The binder covered an acidic surface, made mostly of loops, on an SRCR domain-containing protein from Metazoa. Every structure and binding change described here came from a computer model's assessment of predicted interfaces, and none was measured.

Target sequence: MLELLGSTPPACYDGSIRLVGGTNSMEGRVEVCSSGAWGTVCDDSWDSTDAGVVCRQLGYGSGTAFGSAYFGQGNGSIVLDDVQCVGSESYLTNCTHTTNHNCGHSEDAGVRCALCTTGSIRLVGGSHDWEGRVE

Starting minibinder, 86 residues: SNNEKNFSPFFLRRVSKAAQKADILSPAMLIRAYQKLVRESSREERLYILRRVKELFEKKKKEGASKELLDALKEIIRFIEEELRQ

Backbone model:
Amino acid sequence: MLELLGSTPPACYDGSIRLVGGTNSMEGRVEVCSSGAWGTVCDDSWDSTDAGVVCRQLGYGSGTAFGSAYFGQGNGSIVLDDVQCVGSESYLTNCTHTTNHNCGHSEDAGVRCALCTTGSIRLVGGSHDWEGRVE
Amino acid sequence: SNNEKNFSPFFLRRVSKAAQKADILSPAMLIRAYQKLVRESSREERLYILRRVKELFEKKKKEGASKELLDALKEIIRFIEEELRQ
């Protein structure tokens, strides 16, 4: 049974993140809400530690980093650049970064998340996309 | 040198972008940016980065850059040299 397709857009409050343009909900271009609008993240210094913070903020486990607009170019402002997470941050916006960027949307950062491998299991609407990978 | 022809455009862009940030990022952020780049790089790519950072150091030294920036570039050079000694 399929989960909701085209779910209602979440309320955009500062610090929220979403993934756009992936083949499923666990991957895509990273978008961050800033000043009530969705913006993107530049791929300068973007790595798997940063991806991990994104994925865990969304309730997943580890993450793989993607750059060069692998998941497509976004719109609006590029709101974060040179993100340098240490890995323990609860929110991407808590990681060290700069807003003084030298980027275009051809450099929009993305992630691919994996399910959490330790601890609690959250019910994620029984998504069928990952049922075959449980083992 | 013709070494650049052996590297992907993506890699070369990342090296160039890191160097452009020398006057923008704090010394600590600059060191971490290069450390991240080096960690994802092959041995040949690390040798290229090392050469480019040494060139950047001499350029910034001639320009009269701050002690803090020059010390950061030295630390980056030292880090790459250590990684190459694996």
């Amino acid at each position: 049974m399929l989960e909701l397709l085209g779910s209602t857009p979440p309320a955009c409050y500062d610090g929220s993140i979403r993934l756009v343009g992936g083949t499923n909900s666990m991957e895509g271009r990273v978008e961050v809400c800033s000043s009530g609008a969705w913006g993107t993240v530049c791929d300068d210094s973007w790595d798997s530690t940063d991806a991990g913070v994104v994925c865990r903020q969304l309730g997943y486990g580890s993450g793989t980093a993607f750059g060069s607009a692998y998941f497509g170019q976004g719109n609006g402002s590029i709101v974060l650049d040179d993100v340098q997470c240490v890995g323990s941050e609860s929110y991407l916006t808590n990681c060290t970064h700069t807003t003084n960027h030298n980027c275009g949307h051809s450099e929009d950062a993305g992630v691919r998340c994996a399910l959490c491998t330790t601890g609690s299991i959250r019910l994620v609407g029984g998504s069928h996309d990952w049922e075959g990978r449980v083992e | 040198s013709n070494n650049e022809k052996n590297f992907s455009p993506f890699f070369l862009r990342r090296v160039s972008k890191a160097a452009q940030k020398a006057d923008i990022l704090s010394p600590a952020m600059l060191i971490r940016a290069y450390q991240k780049l080096v960690r994802e790089s092959s041995r040949e790519e690390r040798l290229y980065i090392l050469r480019r950072v040494k060139e950047l150091f001499e350029k910034k030294k001639k320009e009269g850059a701050s002690k803090e920036l020059l010390d950061a570039l030295k630390e980056i050079i030292r880090f790459i040299e250590e990684e190459l000694r694996q």

The binder's helix 1 faced the target's Asp43, Asp44, Asp81, Asp82, Asn102 and Glu107. The following loop lay over target Thr98 and Asn100, and helix 2 ran from target Thr96 and His97 past Gln84 to Asp47 and Asp50. Each mutant was built on, and compared with, the best design so far, called the incumbent.

## Mutant 1: helix 2

The edits were Lys36→Arg and Glu40→Arg. Binder Lys36 had formed salt bridges with target Asp47 and Asp50, hydrogen-bonded to the backbone of Ser45 and Val83, and packed against Ser45, Asp47 and Gln84. Glu40 had no lasting contact. If both arginines were introduced, the model predicted, binding would improve greatly, and this mutant became the incumbent.

Arg36 kept the lysine's contacts and also bonded to the target's Cys85 backbone, while Arg40 bonded to that of Trp46. Arginine's broad guanidinium group can serve several carbonyls at once, and replacing a glutamate probably eased repulsion from the acidic surface. The share due to each edit was unresolved.

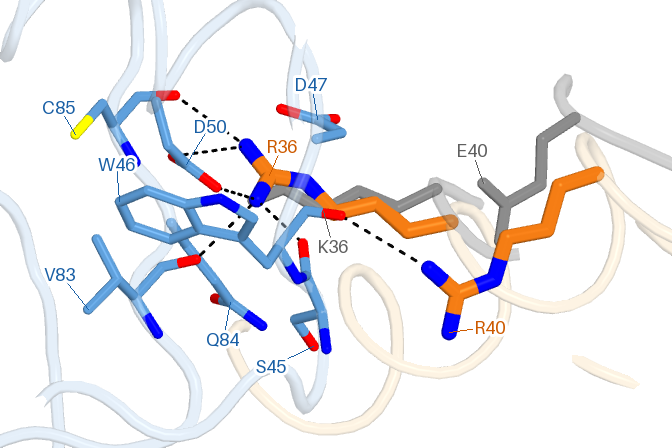
Lys36→Arg and Glu40→Arg near target Ser45, Trp46, Asp47, Asp50 and Cys85, with old side chains gray, new ones orange and target residues blue. Dashes in these pictures mark polar contacts in a single prediction; a bond that most other predictions lack is treated as absent in the text.

## Mutant 2: helices 1 and 3

This mutant combined Phe10→Trp, Lys17→Asn and Lys54→Arg. Binder Phe10 had grazed target Ser68, Lys17 had salt-bridged to Asp44 and Glu107 and bonded to Asn102, and Lys54 had no steady partner. Carrying these edits, the modelled complex appeared far less stable than the incumbent.

Trp10 still only brushed Ser68, and Arg54 found no partner. Asn17 hydrogen-bonded to target Asp44 and Glu107 but lost Asn102. The missing salt bridges were a possible cause, though not isolated here.

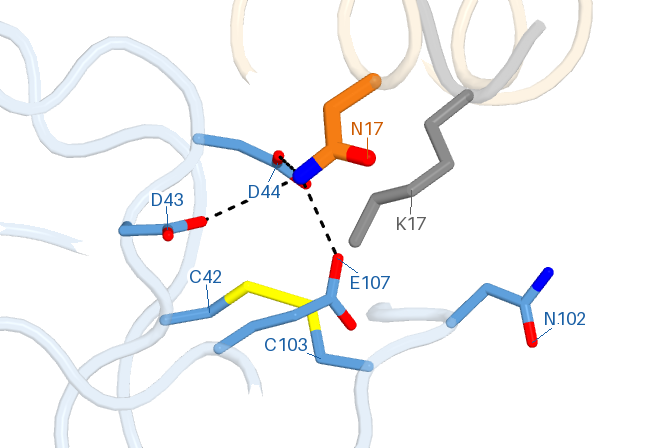
Lys17→Asn near target Asp44, Asn102 and Glu107.

## Mutant 3: position 17

Binding was evaluated for Lys17→Asn alone, replacing the lysine that bridged target Asp44 and Glu107. The edit hurt predicted binding badly.

The model could not place the binder reliably, so no new contacts could be read. In this background, helix 1 seemed to depend on the lysine's charge or reach.

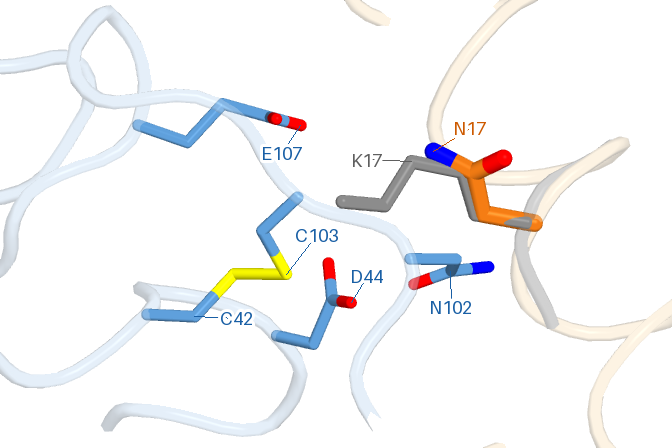
Lys17→Asn, laid onto the earlier design's pose, near target Asp44, Asn102 and Glu107.

## Mutant 4: across the interface

The binder received Lys17→Ser, Ile24→Ser and Arg36→Tyr. Lys17 had paired with target Asp44 and Glu107, Ile24 had rested on Asn100, and Arg36 had held Asp47, Asp50 and the nearby backbone. The computed outcome was a steep decline in binding.

No dependable pose emerged. Positive charge had been removed from both helices and bulk from the loop, and any of these losses could have mattered.

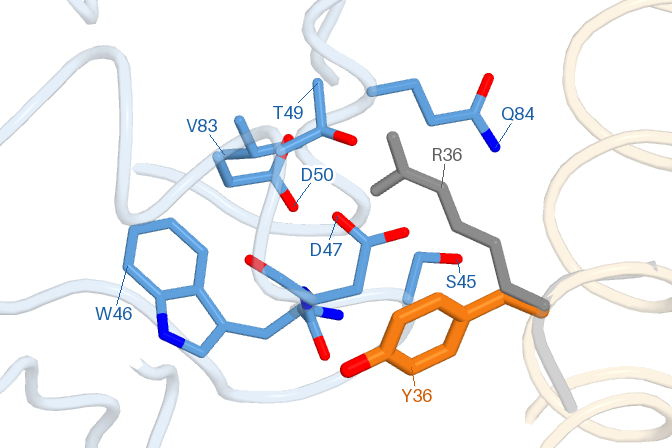
Arg36→Tyr, laid onto the earlier design's pose, near target Ser45, Asp47, Asp50 and Gln84.

## Mutant 5: helix 1 and the loop

The edits were Phe10→Trp, Arg14→Lys and Ile24→Tyr. Binder Phe10 had skimmed target Ser68, Arg14 had salt-bridged to Asp43, and Ile24 had packed against Asn100. The variant's predicted grip tightened, and it became the incumbent with all three edits.

Trp10 packed against target Gly132 and Val134, Lys14 paired with Asp44 and Glu107 as well as Asp43, and Tyr24 stayed on Asn100. The larger ring at position 10 and a charge better centred among the acids were both plausible contributors.

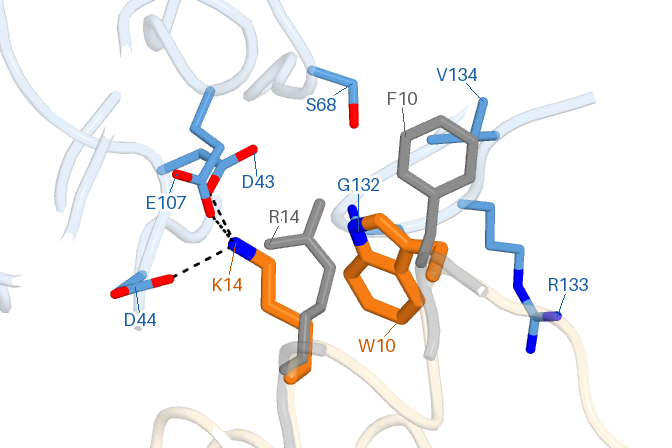
Phe10→Trp and Arg14→Lys near target Asp43, Asp44, Glu107, Gly132 and Val134.

## Mutant 6: the loop and helix 2

Next came Tyr24→Ile, Met29→Arg and Arg40→Asn. Binder Tyr24 had lain on target Asn100, and Met29 on Gln84, Thr96 and His97. Arg40 by now only skirted Ser45, Trp46, Glu131 and Arg133. With these edits introduced, binding was expected to weaken sharply.

The binder's placement was uncertain. Arginine may have suited methionine's largely uncharged site poorly, but the other edits could equally have been responsible.

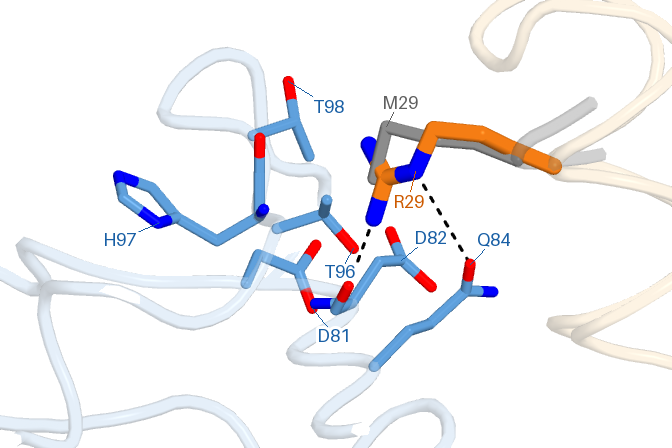
Met29→Arg near target Gln84, Thr96 and His97.

## Mutant 7: positions 13 and 25

This mutant paired Arg13→Gln with Leu25→Tyr. Binder Arg13 had been in marginal contact with target Glu107, and Leu25 had packed against Thr98. The modelled complex appeared much less stable than the incumbent.

Gln13 remained marginal, while Tyr25 kept Thr98 and added packing and a hydrogen bond with target Asp82. Binder Lys21, however, lost its packing on Asp44 and its bond to Asn102. The tyrosine may have disturbed this neighbour, or the charge at position 13 may have mattered at a distance.

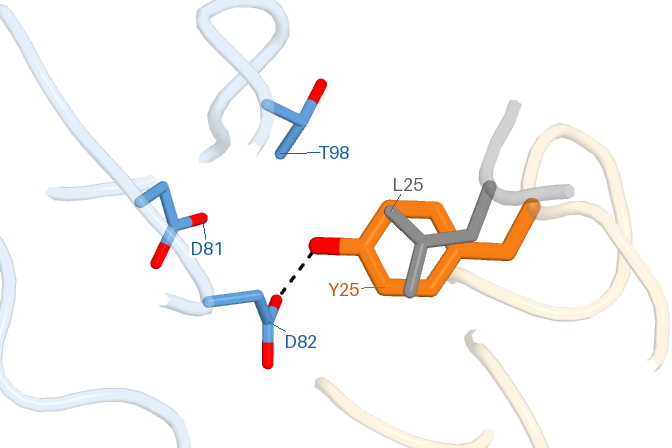
Leu25→Tyr near target Asp81, Asp82 and Thr98.

## Mutant 8: helix 3

Binding was evaluated for Lys54→Arg, at a position with no persistent target contact. The edit neither helped nor hurt predicted binding appreciably, and the incumbent stayed.

Arg54 also found no partner, as might be expected of a like-charged swap away from the interface. Binder Trp10 lost its contact with target Gly132, which suggested that this contact was dispensable.

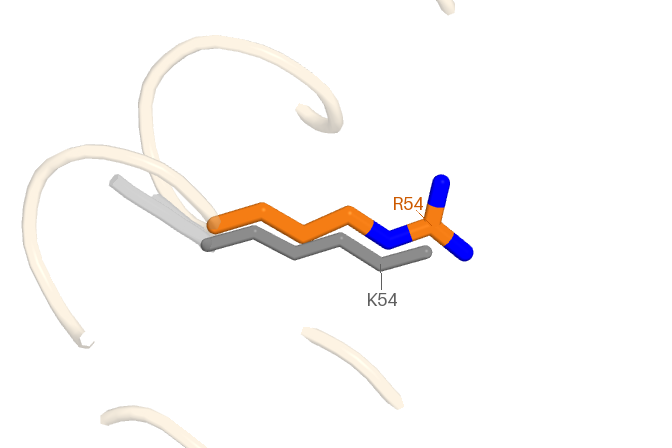
Lys54→Arg, with no target residue close enough to be drawn.

## Mutant 9: position 29

One edit was made, Met29→Leu. The methionine had packed against target Gln84, Thr96 and His97, with its backbone bonded to Gln84. The predicted outcome was a decline in binding.

Leu29 preserved the Gln84 and Thr96 contacts but no longer reached His97. The shorter, branched side chain probably covered this patch less well than flexible methionine.

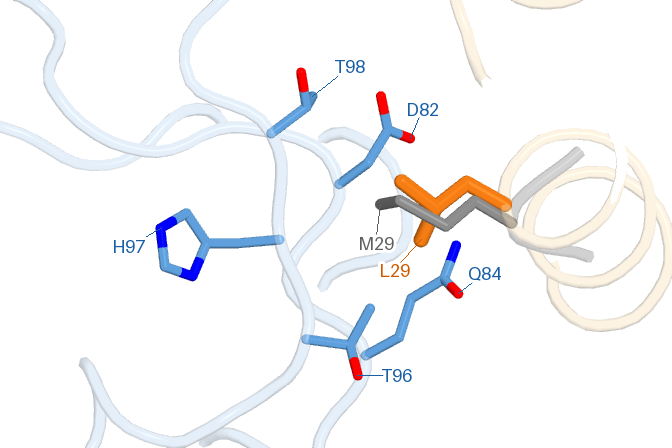
Met29→Leu near target Gln84, Thr96 and His97.

## Mutant 10: position 40

Arg40→Asn was tested alone, replacing an arginine that lightly touched target Ser45, Trp46, Glu131 and Arg133. The variant's computed grip loosened greatly.

Asn40 made no steady contact. Such faint lost contacts did not explain the size of the drop, though longer-range attraction to the acidic target might have. This edit could by itself have accounted for the decline in mutant 6.

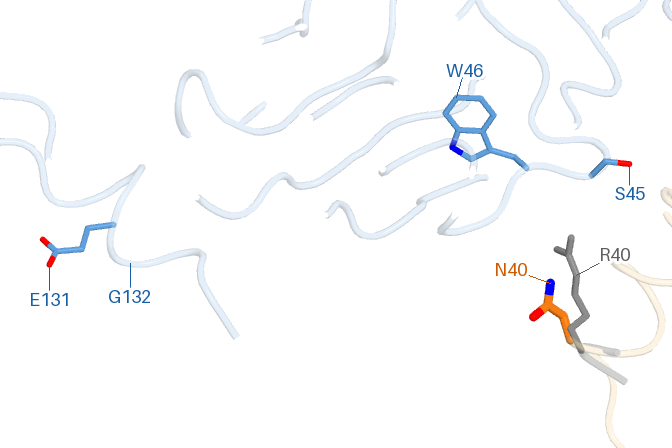
Arg40→Asn near target Ser45, Trp46, Glu131 and Gly132.

## Mutant 11: position 17

Lys17→Asn was now made in the binder carrying Trp10, Lys14 and Tyr24. Lys17 had still been salt-bridged to target Asp44 and Glu107 and packed against Asn102. If asparagine was introduced here, binding was predicted to improve, and this mutant became the incumbent.

Asn17 hydrogen-bonded to Asp44 and Glu107, packed against Asp44 and Asn102, and kept the backbone bond to Asn102. Binder Trp10 gained a hydrogen bond to target Asp43 and packing on Ser68.

The contrast with mutants 2 and 3 may have come from Lys14, which those lacked. With Lys14 already pairing with the same acids, a compact neutral donor could have fitted better than another lysine. Trp10 alone had not been enough, since mutant 2 carried it.

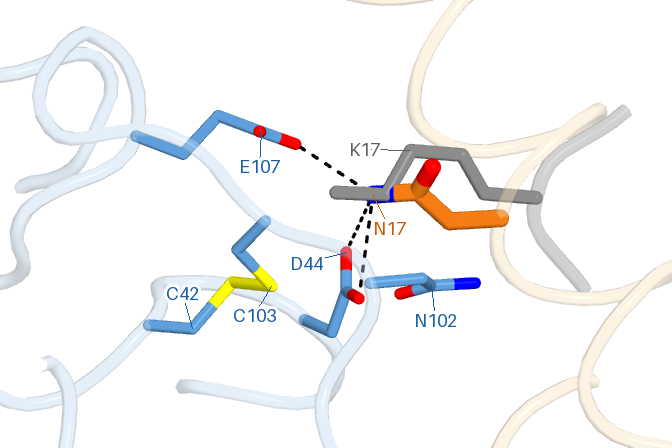
Lys17→Asn near target Asp44, Asn102 and Glu107.

## Mutant 12: positions 17 and 24

The edits were Asn17→Lys and Tyr24→Lys. Binder Asn17 had bonded to target Asp44, Asn102 and Glu107, while Tyr24 had packed against Asn100 and bonded to its backbone. Carrying both lysines, the predicted complex appeared far less stable than the incumbent.

Lys17 recovered its salt bridges, but Lys24 scarcely met Asn100. The reversal at position 17 simply undid the last gain, so the deeper fall suggested that replacing the tyrosine was costly too.

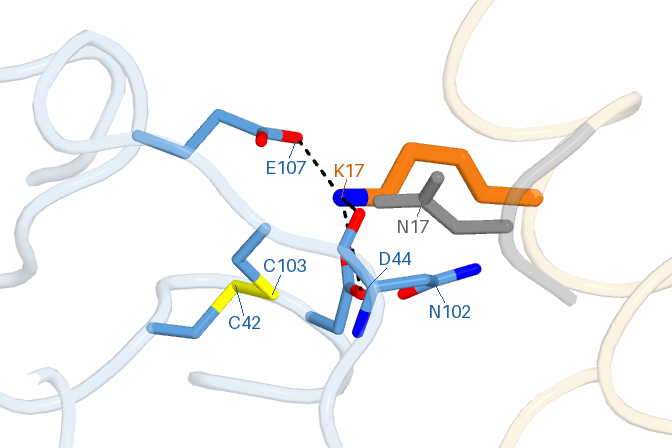
Asn17→Lys near target Asp44, Asn102 and Glu107.

## Mutant 13: positions 13 and 21

Binding was evaluated for Arg13→Asn with Lys21→Leu. Binder Arg13 had by now formed a salt bridge with target Glu107, and Lys21 had paired with Asp44, Asp81 and Asp82. The edits hurt predicted binding severely.

The model settled on no convincing arrangement. Leucine would have left clustered carboxylates without a countercharge, a likely penalty that could not be separated from the loss of Arg13.

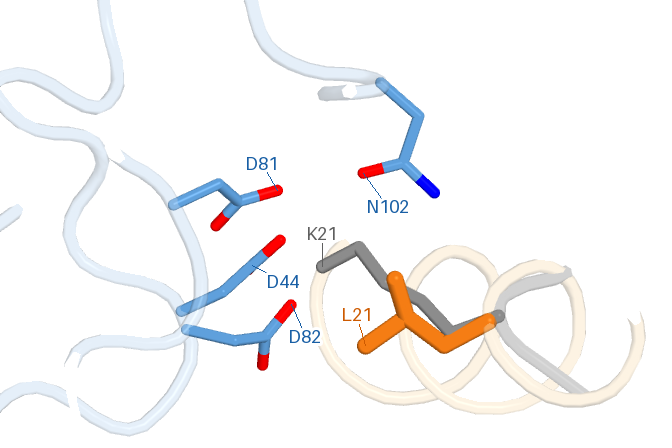
Lys21→Leu, laid onto the earlier design's pose, near target Asp44, Asp81, Asp82 and Asn102.

## Mutant 14: positions 14 and 39

The binder received Lys14→Glu and Arg39→Glu. Lys14 had salt-bridged to target Asp43, Asp44 and Glu107, whereas Arg39 had no regular partner. The computed outcome was a large decline in binding.

No trustworthy pose was found. Glu14 would have faced the target's acids directly, and both edits made the binder less positive, so repulsion was the likely reason.

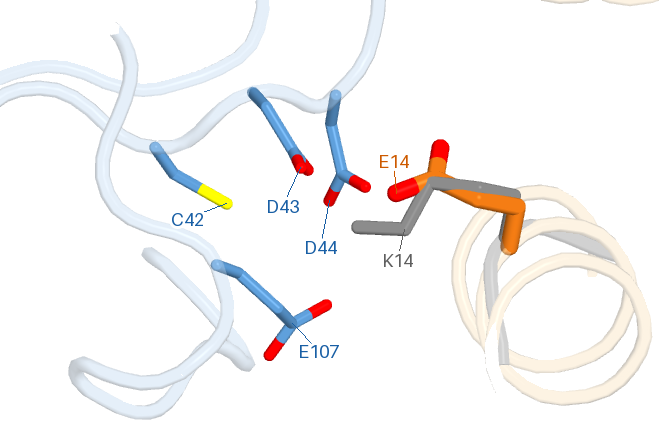
Lys14→Glu, laid onto the earlier design's pose, near target Asp43, Asp44 and Glu107.

## Mutant 15: the loop and helix 2

This mutant combined Tyr24→His, Met29→Tyr and Arg40→Tyr. Binder Tyr24 had held target Asn100, Met29 had covered Gln84, Thr96 and His97, and Arg40 had grazed Trp46. Its predicted grip loosened drastically.

The binding mode was again unclear. A rigid ring may have fitted poorly at position 29, and position 40 had lost its charge, but no edit could be singled out.

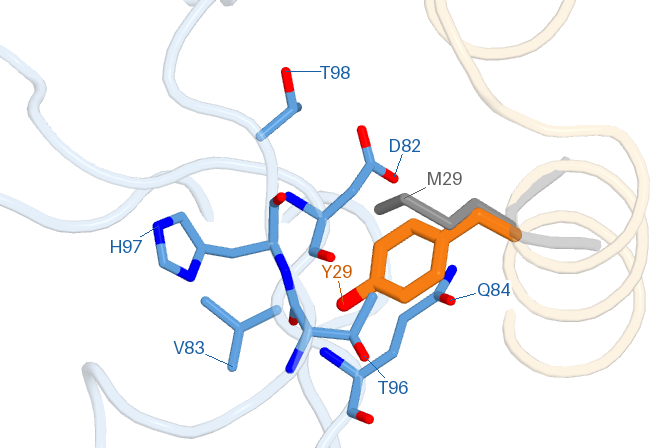
Met29→Tyr, laid onto the earlier design's pose, near target Gln84, Thr96 and His97.

## Mutant 16: positions 10 and 24

The edits were Trp10→Asn and Tyr24→Thr. Binder Trp10 had bonded to target Asp43 and packed against it, Ser68, Val134 and Glu135, while Tyr24 had engaged Asn100. With both introduced, binding was expected to weaken greatly.

Asn10 made only a hydrogen bond to Ser68, and Thr24 had no steady contact. The small side chains probably could not replace the surface that the rings had buried.

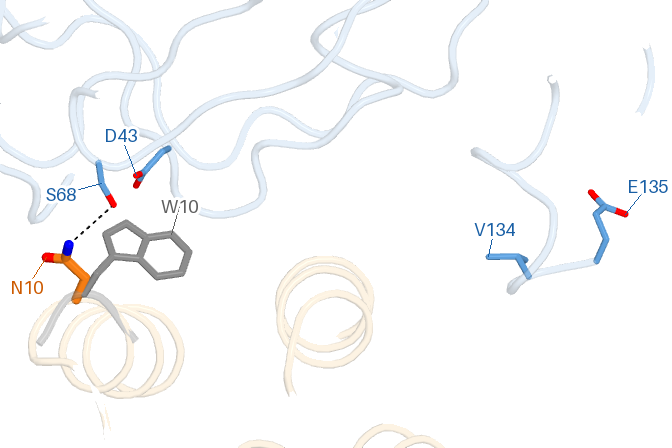
Trp10→Asn near target Asp43, Ser68, Val134 and Glu135.

## The final design

Mutant 11 was the best overall, with a confidently modelled interface and far better predicted binding than the start. It carried Phe10→Trp, Arg14→Lys, Lys17→Asn, Ile24→Tyr, Lys36→Arg and Glu40→Arg.

Final sequence: SNNEKNFSPWFLRKVSNAAQKADYLSPAMLIRAYQRLVRRSSREERLYILRRVKELFEKKKKEGASKELLDALKEIIRFIEEELRQ

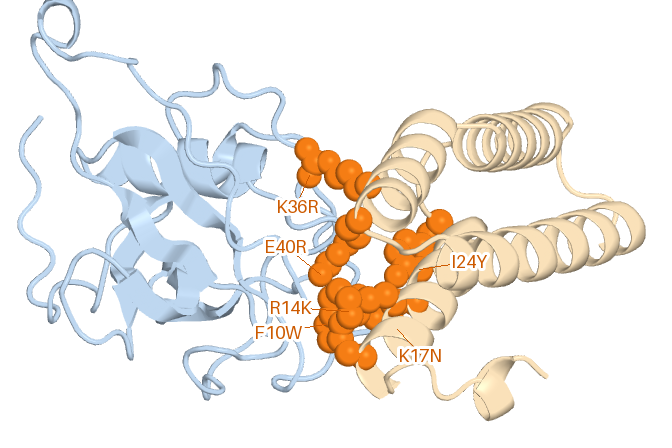
The whole final complex, with the target pale blue, the binder pale orange and side chains that differ from the start as orange spheres.

## What the target wants

The predictions favored positive side chains facing the target's acids: binder Arg13 at Glu107, Lys14 at Asp43, Asp44 and Glu107, Lys21 at Asp44, Asp81 and Asp82, and Arg36 at Asp47, Asp50 and the adjoining backbone. Arg40 was also favored despite its faint contact. At position 17, neutral asparagine was preferred only once Lys14, Trp10 and Tyr24 were present; before that, lysine fared much better.

Around this charged centre, the predictions favored large packing side chains: binder Trp10 against target Ser68 and Val134, Tyr24 on Asn100, and flexible Met29 across Gln84, Thr96 and His97. Leu25 was retained on Thr98.

They argued against acidic residues on the binding face, removing a positive charge that no neighbour could replace, shrinking the aromatic rings and shortening Met29. Only positions 17, 29, 40 and 54 were edited singly, so the other preferences rested on combined edits and modelled contacts.